# Nanobody side-chain swaps against a Coleophoma EthD domain

The target was an EthD domain-containing protein from Coleophoma, possibly a single domain of the full protein, and the binder was a nanobody (VHH) of 126 residues.

Target sequence: MPATVTLIYPLPTDTNAKPFDFTYYAEKHMPMVYEYWSSVGMTGYKVTKLEADSGYSTLCTLEWESAAAFRTAHSNQDVSTKIFGDIPNFSTVSPGIFVVGEVVASK

Starting binder: QVQLVESGGGLVQAGGSLRLSCAVSGRTFSNYGMGWFRQAPGKEREFVATILFNGLLTLYADSVKGRFTISRDTAKNMVFLQMNSLKIEDTALYYCAVSNNLNVDLARKAEEYDYWGQGTQVTVSS

Backbone model:
């Protein structure tokens, strides 16, 4: 069953914090993630800039062949360290939501 | 004032399981790592596991990988260590630790953690 991995970054509570860096995320971070994970079951991704009044800056949706494929890929500590260790380069906050789900419908 | 309180230690036979808990109070950390270290008598404190980025990244010492699972409850500001298939070599005082702005490349180093609990004893008997 195809799966999605959803990450949602909140707006920082510190008003002096740098905003989410969409240019770095789209041009550097996500291409690196795809390079690592496309061979192990990641099939695509979308990055969405959320409306400011939502309380969140960023939605990232990863498309995977299966939840099991994601869990296996995620368990590789060396790769996961490179991928998630990159967070400080584009966000001053950790994702507030990180969930894995099974796709039950799409069009 | 930041406090870390571990619980869940005890005496268990080899092959058994324990679940450790750590409650963190005093303030909320924005970009912190939460981890477990252990110290056997006469030895240096050694890394066991850490959880970063609200659960996106979990790291384990090779000696516990596949047997131990770190997890957290962000709403309750707690971290847990599920220890399965326990061995005599796992006998130690287990410490919970947190750090603000933990460097991922140094996450296995005790020096990178700012706050420590008093520890909970785990004793594995044959």
């Amino acid at each position: 069953m195809p799966a999605t991995v959803t990450l949602i970054y909140p707006l920082p509570t510190d008003t002096n914090a740098k905003p989410f860096d969409f240019t770095y995320y789209a041009e550097k971070h996500m291409p690196m993630v795809y390079e690592y994970w496309s061979s192990v079951g990641m099939t695509g991704y979308k990055v969405t800039k959320l409306e400011a009044d939502s309380g969140y800056s960023t939605l990232c949706t990863l498309e995977w062949e299966s939840a099991a494929a994601f869990r296996t890929a995620h368990s590789n500590q060396d790769v996961s360290t490179k991928i998630f260790g990159d967070i400080p380069n584009f966000s001053t906050v950790s994702p507030g939501i990180f969930v894995v789900g099974e796709v039950v419908a799409s069009k | 004032q930041v406090q870390l309180v571990e619980s869940g230690g005890g005496l268990v036979q080899a092959g058994g399981s324990l679940r450790l808990s750590c409650a963190v109070s005093g303030r909320t950390f924005s970009n912190y790592g939460m981890g477990w270290f252990r110290q056997a008598p006469g030895k240096e404190r050694e890394f066991v596991a850490t959880i970063l980025f609200n659960g996106l990244l979990t790291l384990y010492a090779d000696s516990v990988k596949g047997r131990f699972t770190i997890s957290r409850d962000t709403a309750k500001n707690m971290v847990f260590l599920q220890m399965n298939s326990l061995k005599i070599e796992d006998t130690a005082l287990y410490y919970c630790a947190v750090s603000n702005n933990l460097n991922v490349d140094l996450a296995r180093k005790a020096e990178e953690y700012d706050y420590w609990g008093q520890g909970t004893q785990v004793t594995v008997s044959s």

The site combined a helical stretch of the target (H74, Q77, S80, T81, F84, G85, I87), a loop carrying S94 and P95, and the strand residues L7 and F98. The binder initially met it mostly through CDR2. Numbering is sequential along each chain and follows no antibody scheme.

All structures and effects on binding were computed, and none was measured. Each mutant was made from the best design so far, called the template, and compared with it.

## L57N and L59H

Checked in silico, L57N with L59H looked like a large downgrade. In the template's CDR2, L57 lay against target S80 and T81, and L59 against Q77. The mutant could not be placed reliably. Polar side chains may have served this helical surface less well than leucines, though neither swap was tested alone.

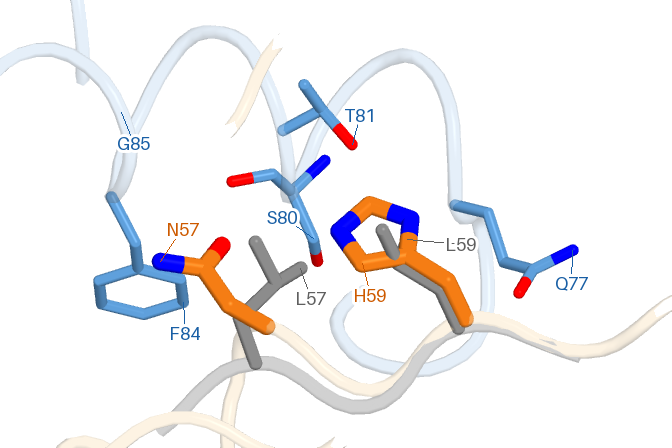
L57N and L59H laid onto the template's pose near target Q77, S80 and T81, with old side chains gray, new ones orange and target residues blue. Only one of the repeated predictions is pictured each time, with dashes for its possible hydrogen bonds; the text follows the consensus of the predictions, so the two can differ.

## N54W and L59Y

With N54W and L59Y applied, binding was predicted to go down sharply. Binder N54 in CDR2 had hydrogen-bonded to the backbone of target P95, while L59 had rested on Q77. No dependable pose emerged. Tryptophan probably could not reproduce the short amide's bond, but the tyrosine may also have contributed.

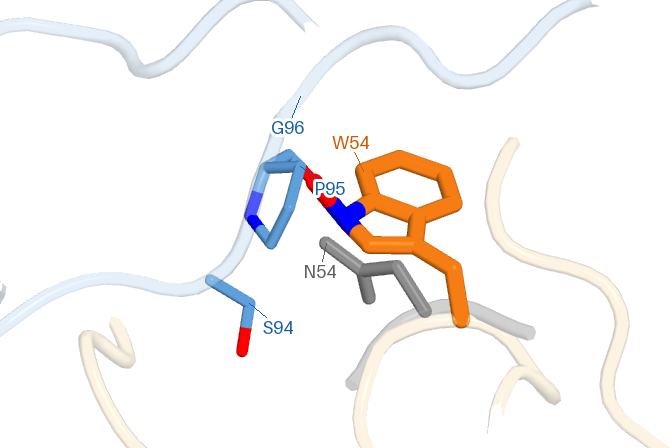
N54W beside target S94, P95 and G96.

## F53D and L57Y

Under F53D and L57Y, modelled binding was far worse. Binder F53 in CDR2 had covered target F84, G85 and I87, and L57 had met S80 and T81. The mutant's placement was uncertain. Burying a carboxylate on a nonpolar patch is generally costly, and tyrosine might have crowded the helix, so either swap could have been responsible.

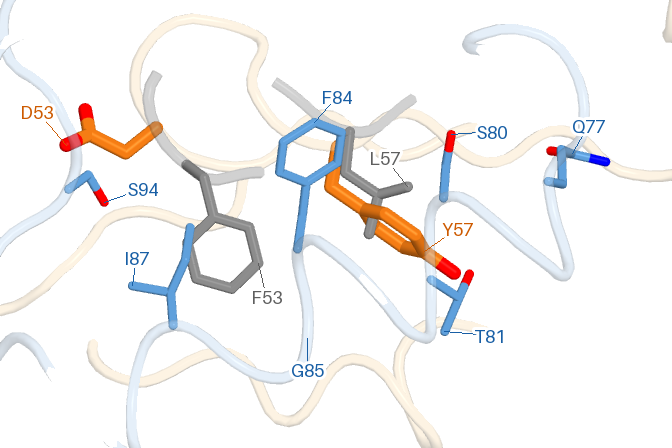
F53D and L57Y laid onto the template's pose near target S80, T81, F84, G85 and I87.

## F53N and R108G

For F53N with R108G, the model expected binding to hold. Binder position 53 gave up its packing against target F84, G85 and I87 and hydrogen-bonded to S94 instead, which perhaps compensated. In CDR3, R108 had only grazed target Q77, and glycine made no lasting contact. The template was kept.

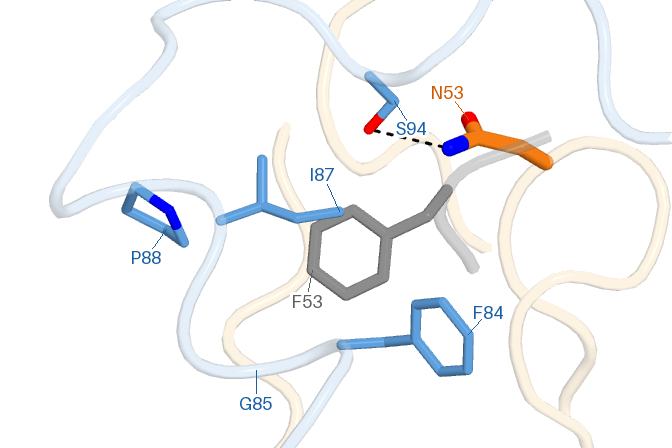
F53N among target F84, G85, I87 and S94.

## L56F

L56F was modelled alone and appeared to impair binding. Binder L56 in CDR2 had nestled among target L7, F84, P95 and F98, with its backbone hydrogen-bonded to H74. The mutant had no trustworthy pose. Since phenylalanine is also hydrophobic, the likely trouble was fitting a larger, rigid ring into this pocket.

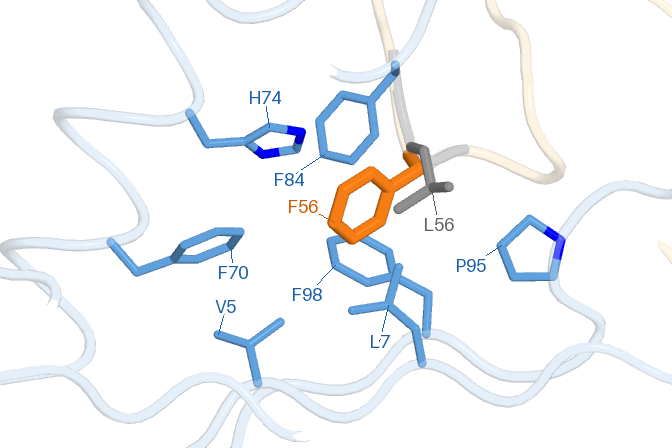
L56F laid onto the template's pose among target L7, H74, F84, P95 and F98.

## F53W and T58S

F53W with T58S was predicted to give a poorer binder than the template. Binder F53 had sat against target F84, G85 and I87, whereas T58, also in CDR2, had merely brushed Q77. The new contacts could not be assigned. The bulkier indole may have fitted badly, although its effect was not separated from the serine's.

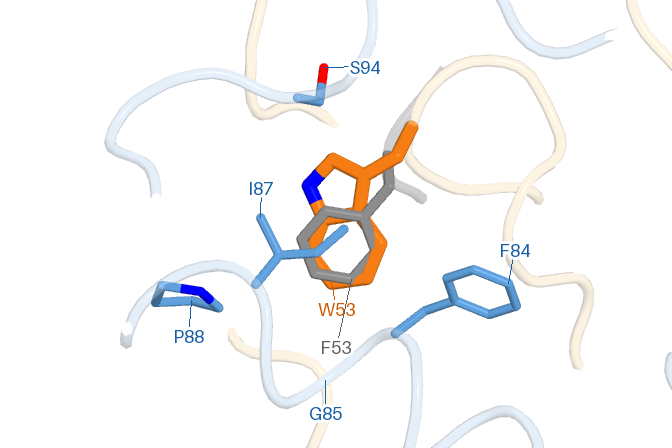
F53W near target F84, G85, I87 and P88.

## S30T

In silico, S30T looked like a wash. Binder S30 in CDR1 had made only glancing contact with target S94, and threonine made no consistent contact. An extra methyl group at the rim apparently mattered little, and the starting design remained the template.

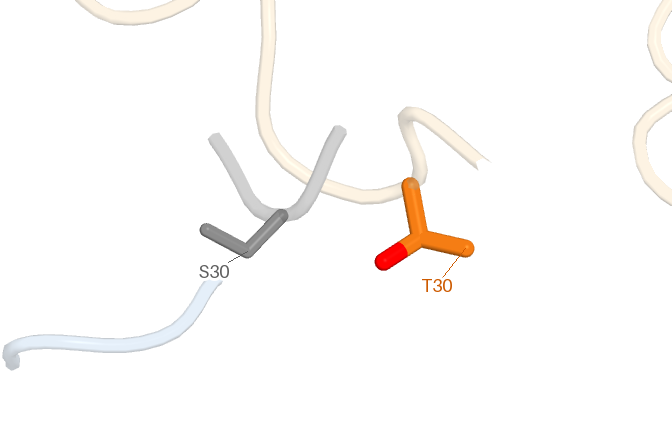
S30T, with the old binder laid onto the new pose and no target residue close enough to draw.

## N31W and L102M

Once N31W and L102M were applied, binding was predicted to go up. In CDR1, N31's hydrogen bond to target S94 gave way to a light touch from tryptophan. In CDR3, M102 just reached target P88, where leucine had made no stable contact. Binder Y60, in the framework, lost its backbone hydrogen bond to target Q77. These contacts did not explain the gain. Both swaps entered the template.

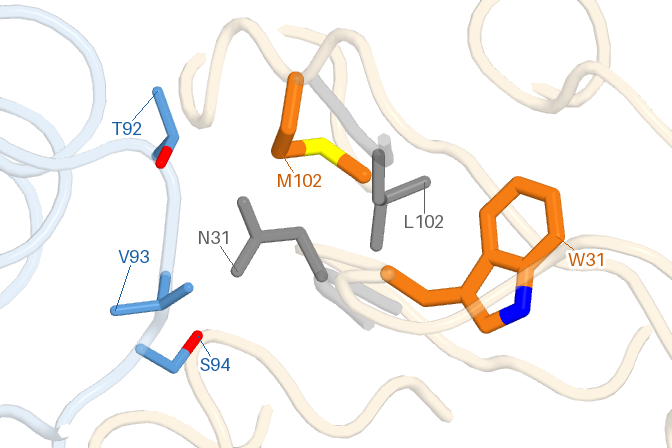
N31W and L102M with target T92, V93 and S94.

## S30G and V104T

Under S30G and V104T, computed binding was worse. Binder position 30 lost a faint contact with target V93. In CDR3, V104 had leaned on target T81 and G85, but threonine kept only G85. Reduced packing or a more flexible CDR1 could have accounted for the drop.

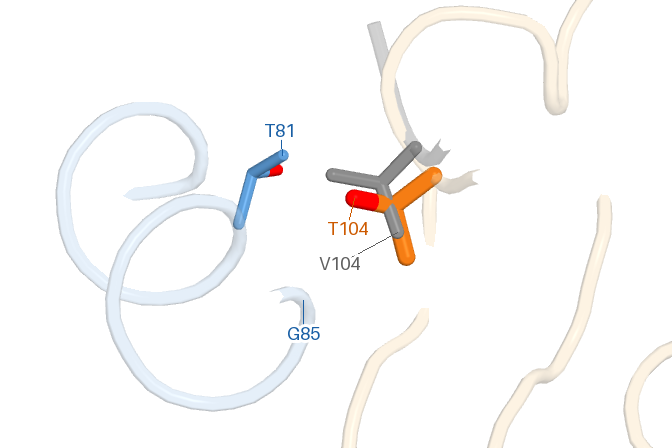
V104T beside target T81 and G85.

## F53N and L56Q

For F53N with L56Q, the model expected binding to fall steeply. In this template, binder F53 covered target F84, G85, I87 and P88, and L56 occupied the pocket formed by L7, F84, P95 and F98. No reliable pose was found. Because F53N had been tolerated in another pairing, suspicion fell on placing glutamine's polar amide in a hydrophobic pocket.

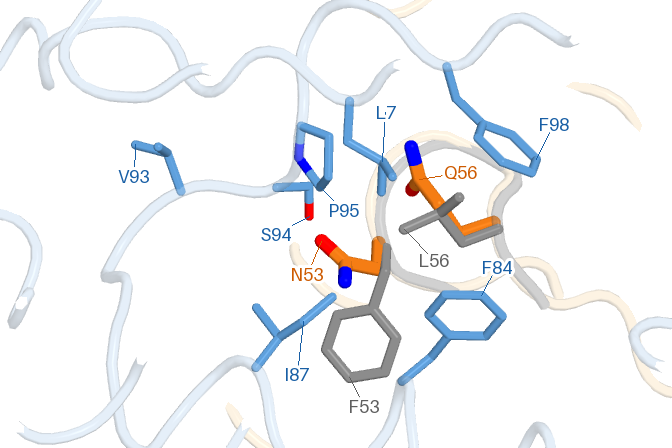
F53N and L56Q laid onto the template's pose near target L7, F84, I87, P95 and F98.

## F53W and L57K

F53W and L57K were modelled together and appeared to impair binding severely. They replaced the binder's phenyl ring over target F84, G85, I87 and P88 and its leucine against S80 and T81, leaving the pose unresolved. Tryptophan again accompanied a loss, and a charged lysine may have been a poor substitute for leucine's nonpolar packing.

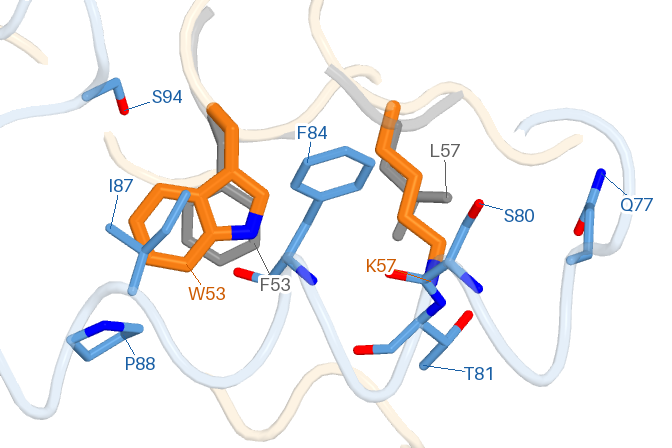
F53W and L57K laid onto the template's pose near target S80, T81, F84, I87 and P88.

## L56F and R108K

L56F with R108K was predicted to make a far poorer binder than the template. Binder R108 had no persistent target contact, whereas L56 sat among target L7, F84, P95 and F98. The mutant could not be positioned with confidence. As L56F had already scored poorly alone, crowding of the pocket was the simplest reading.

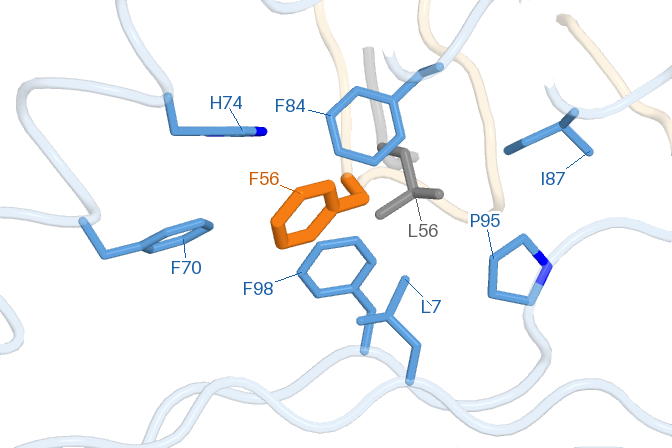
L56F among target L7, H74, F84, P95 and F98.

## F29D and W31S

Checked computationally, F29D with W31S looked about even with the template. In CDR1, F29 had skimmed target T13, while aspartate packed against it and formed a hydrogen bond. Binder S31 brushed target S94, as tryptophan had. The new bond brought no net predicted benefit, perhaps because exposed polar groups are already well satisfied by water. Neither swap was kept.

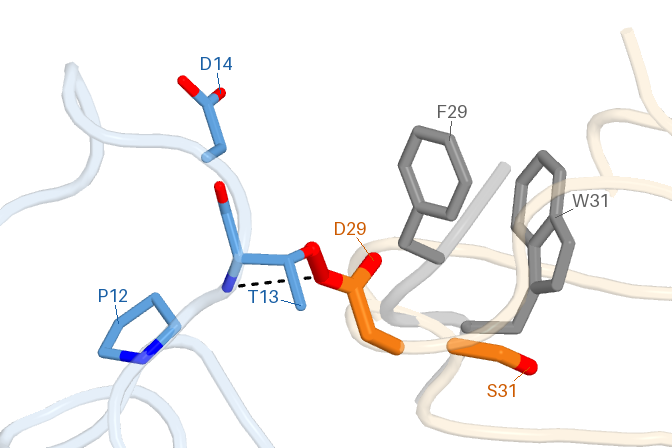
F29D and W31S with target P12, T13 and D14.

## N54F and V104I

With N54F and V104I in place, binding was expected to drop a long way. Binder N54 had bonded to the backbone of target P95, and V104 had contacted T81 and G85. The mutant's pose was unreliable. Phenylalanine's side chain cannot donate that hydrogen bond, and the result echoed the N54W mutant, though isoleucine's added bulk could not be excluded.

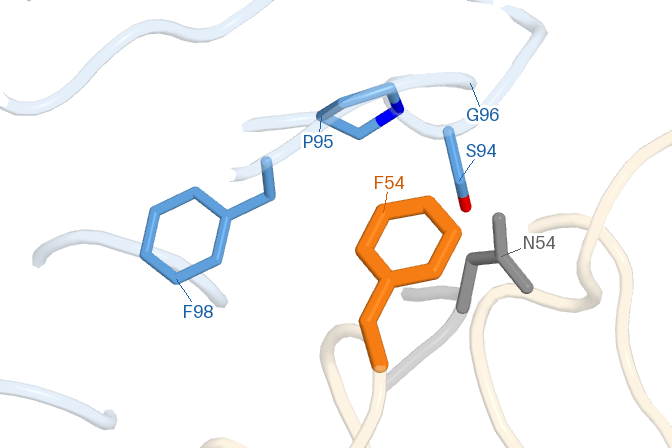
N54F near target S94, P95, G96 and F98.

## L56I and V104T

Under L56I and V104T, predicted binding was essentially unaffected. Binder I56 kept the backbone bond to target H74 and the packing against F84, P95 and F98, but no longer reached L7, suggesting that contact was dispensable. Binder T104 met both T81 and G85 this time, like the similarly shaped valine. The template stayed as it was.

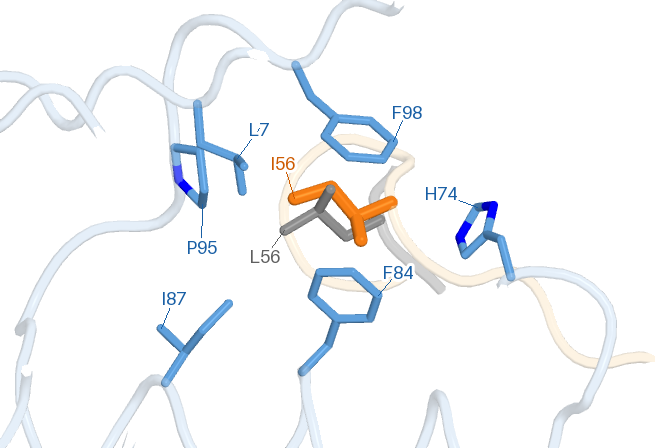
L56I among target L7, H74, F84, P95 and F98.

## S30R and S99G

For S30R with S99G, the model expected binding to fall. Arginine lost binder S30's slight contact with target V93, and CDR3 position 99 had no steady partner on the target before or after. Elsewhere, binder W31 settled against target S94, while Y32 lost its packing on P88 and its hydrogen bond to the S91 backbone. The swaps may have acted indirectly by shifting the loops.

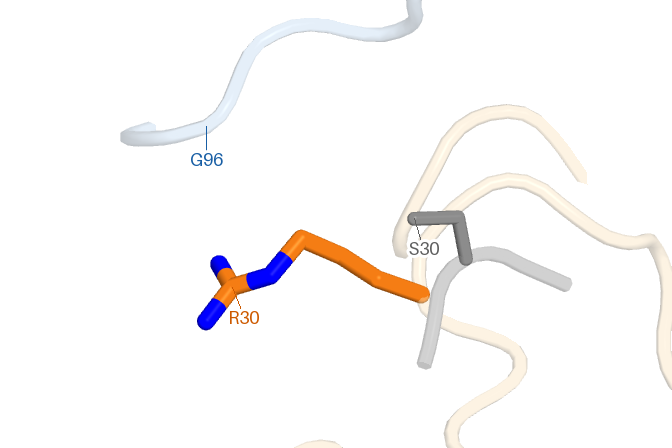
S30R near target G96, with the old binder laid onto the new pose.

## Y32D

Modelled alone, Y32D appeared to weaken binding. This CDR1 tyrosine had lain against target P88 and T92 and hydrogen-bonded to the S91 backbone, whereas aspartate only grazed S94. Binder F53 also left target F84, G85 and P88 and picked up S94. Binder Y60 regained its backbone bond to Q77, apparently too little to offset the lost aromatic packing.

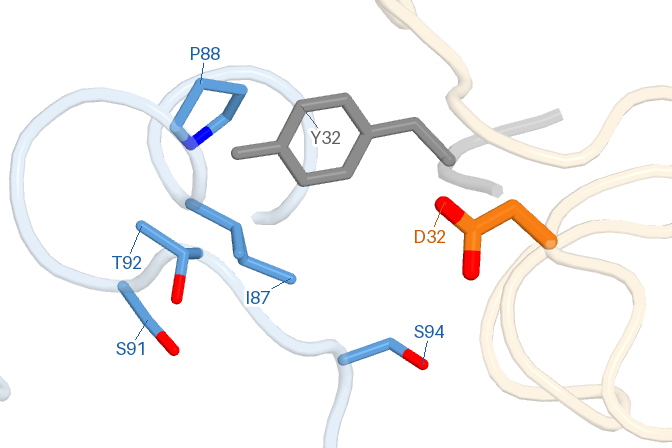
Y32D near target P88, S91, T92 and S94.

## W31M and L56V

W31M with L56V was predicted to give a better binder than the template. Where binder W31 had scarcely reached target S94, methionine lay along I87, P88, T92, V93 and S94. Binder V56 lost target L7 but retained F84, P95, F98 and the backbone bond to H74. Binder Y60 recovered its bond to Q77, while Y32 lost its P88 packing and S91 bond.

Flexible methionine plausibly followed the target surface better than a rigid indole, though neither swap was isolated. Both were carried into the template.

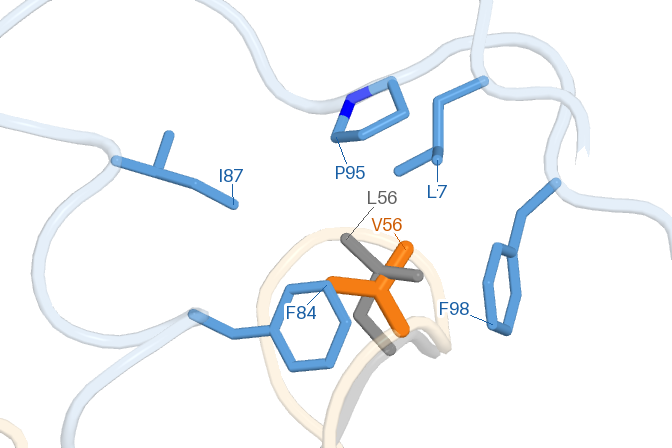
L56V among target L7, F84, I87, P95 and F98.

## L52F

Checked in silico, L52F looked like an upgrade. Neither leucine nor phenylalanine at this CDR2 position made sustained contact with the target. However, binder N54 gained packing against target S94 and M102 against P88, while F53 lost G85. The larger ring may have helped by repositioning neighbouring binder residues. The swap was kept.

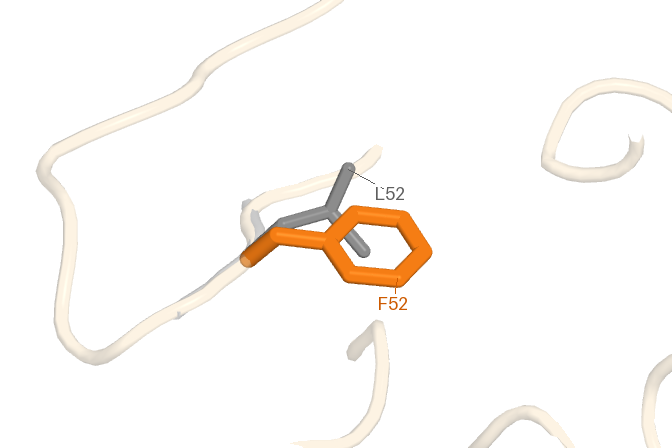
L52F, with no target residue close enough to draw.

## The resulting design: N31M, L52F, L56V and L102M

The L52F mutant was the best design overall, with predicted binding far better than that of the starting nanobody and a confidently modelled interface.

Final binder: QVQLVESGGGLVQAGGSLRLSCAVSGRTFSMYGMGWFRQAPGKEREFVATIFFNGVLTLYADSVKGRFTISRDTAKNMVFLQMNSLKIEDTALYYCAVSNNMNVDLARKAEEYDYWGQGTQVTVSS

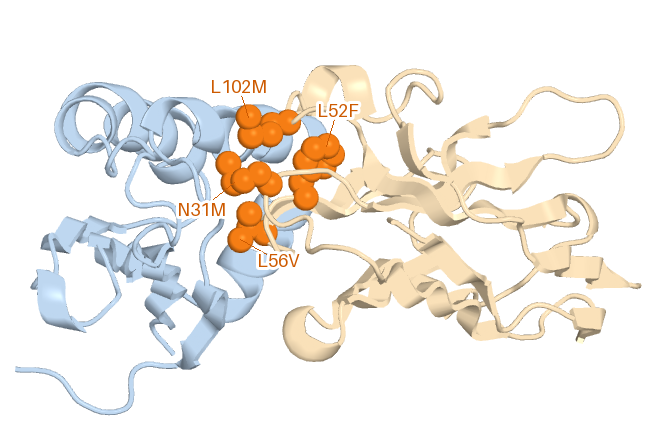
The whole final complex, with the target pale blue, the binder pale orange and side chains that differ from the start as orange spheres.

## What this target wants from a binder

The predictions favored a largely hydrophobic CDR2 with closely matched side-chain sizes. Binder position 56 suited a branched aliphatic residue (valine, leucine or isoleucine) against target F84, P95 and F98, with its backbone bonded to H74. Binder F53 covered target F84, I87 and P88, although asparagine was tolerated in one pairing. Binder N54 supplied a small hydrogen-bond donor for the P95 backbone. Along the target helix, binder L57 met S80 and T81, while L59 and the Y60 backbone met Q77.

Around that core, the favored design laid binder M31 across target P88 and T92 to S94, bonded the S30 backbone to S94, and set M102 against P88. Position 104 suited a small branched residue against target T81 and G85. Phenylalanine was favored at binder position 52, apparently as indirect support.

The clearest swaps to avoid were L56F and Y32D, each predicted to be harmful alone. With less certainty, because they came in pairs, the predictions also disfavored glutamine at 56, aromatics at 54, tryptophan or aspartate at 53, glycine or arginine at 30, and polar or aromatic replacements for the leucines at 57 and 59.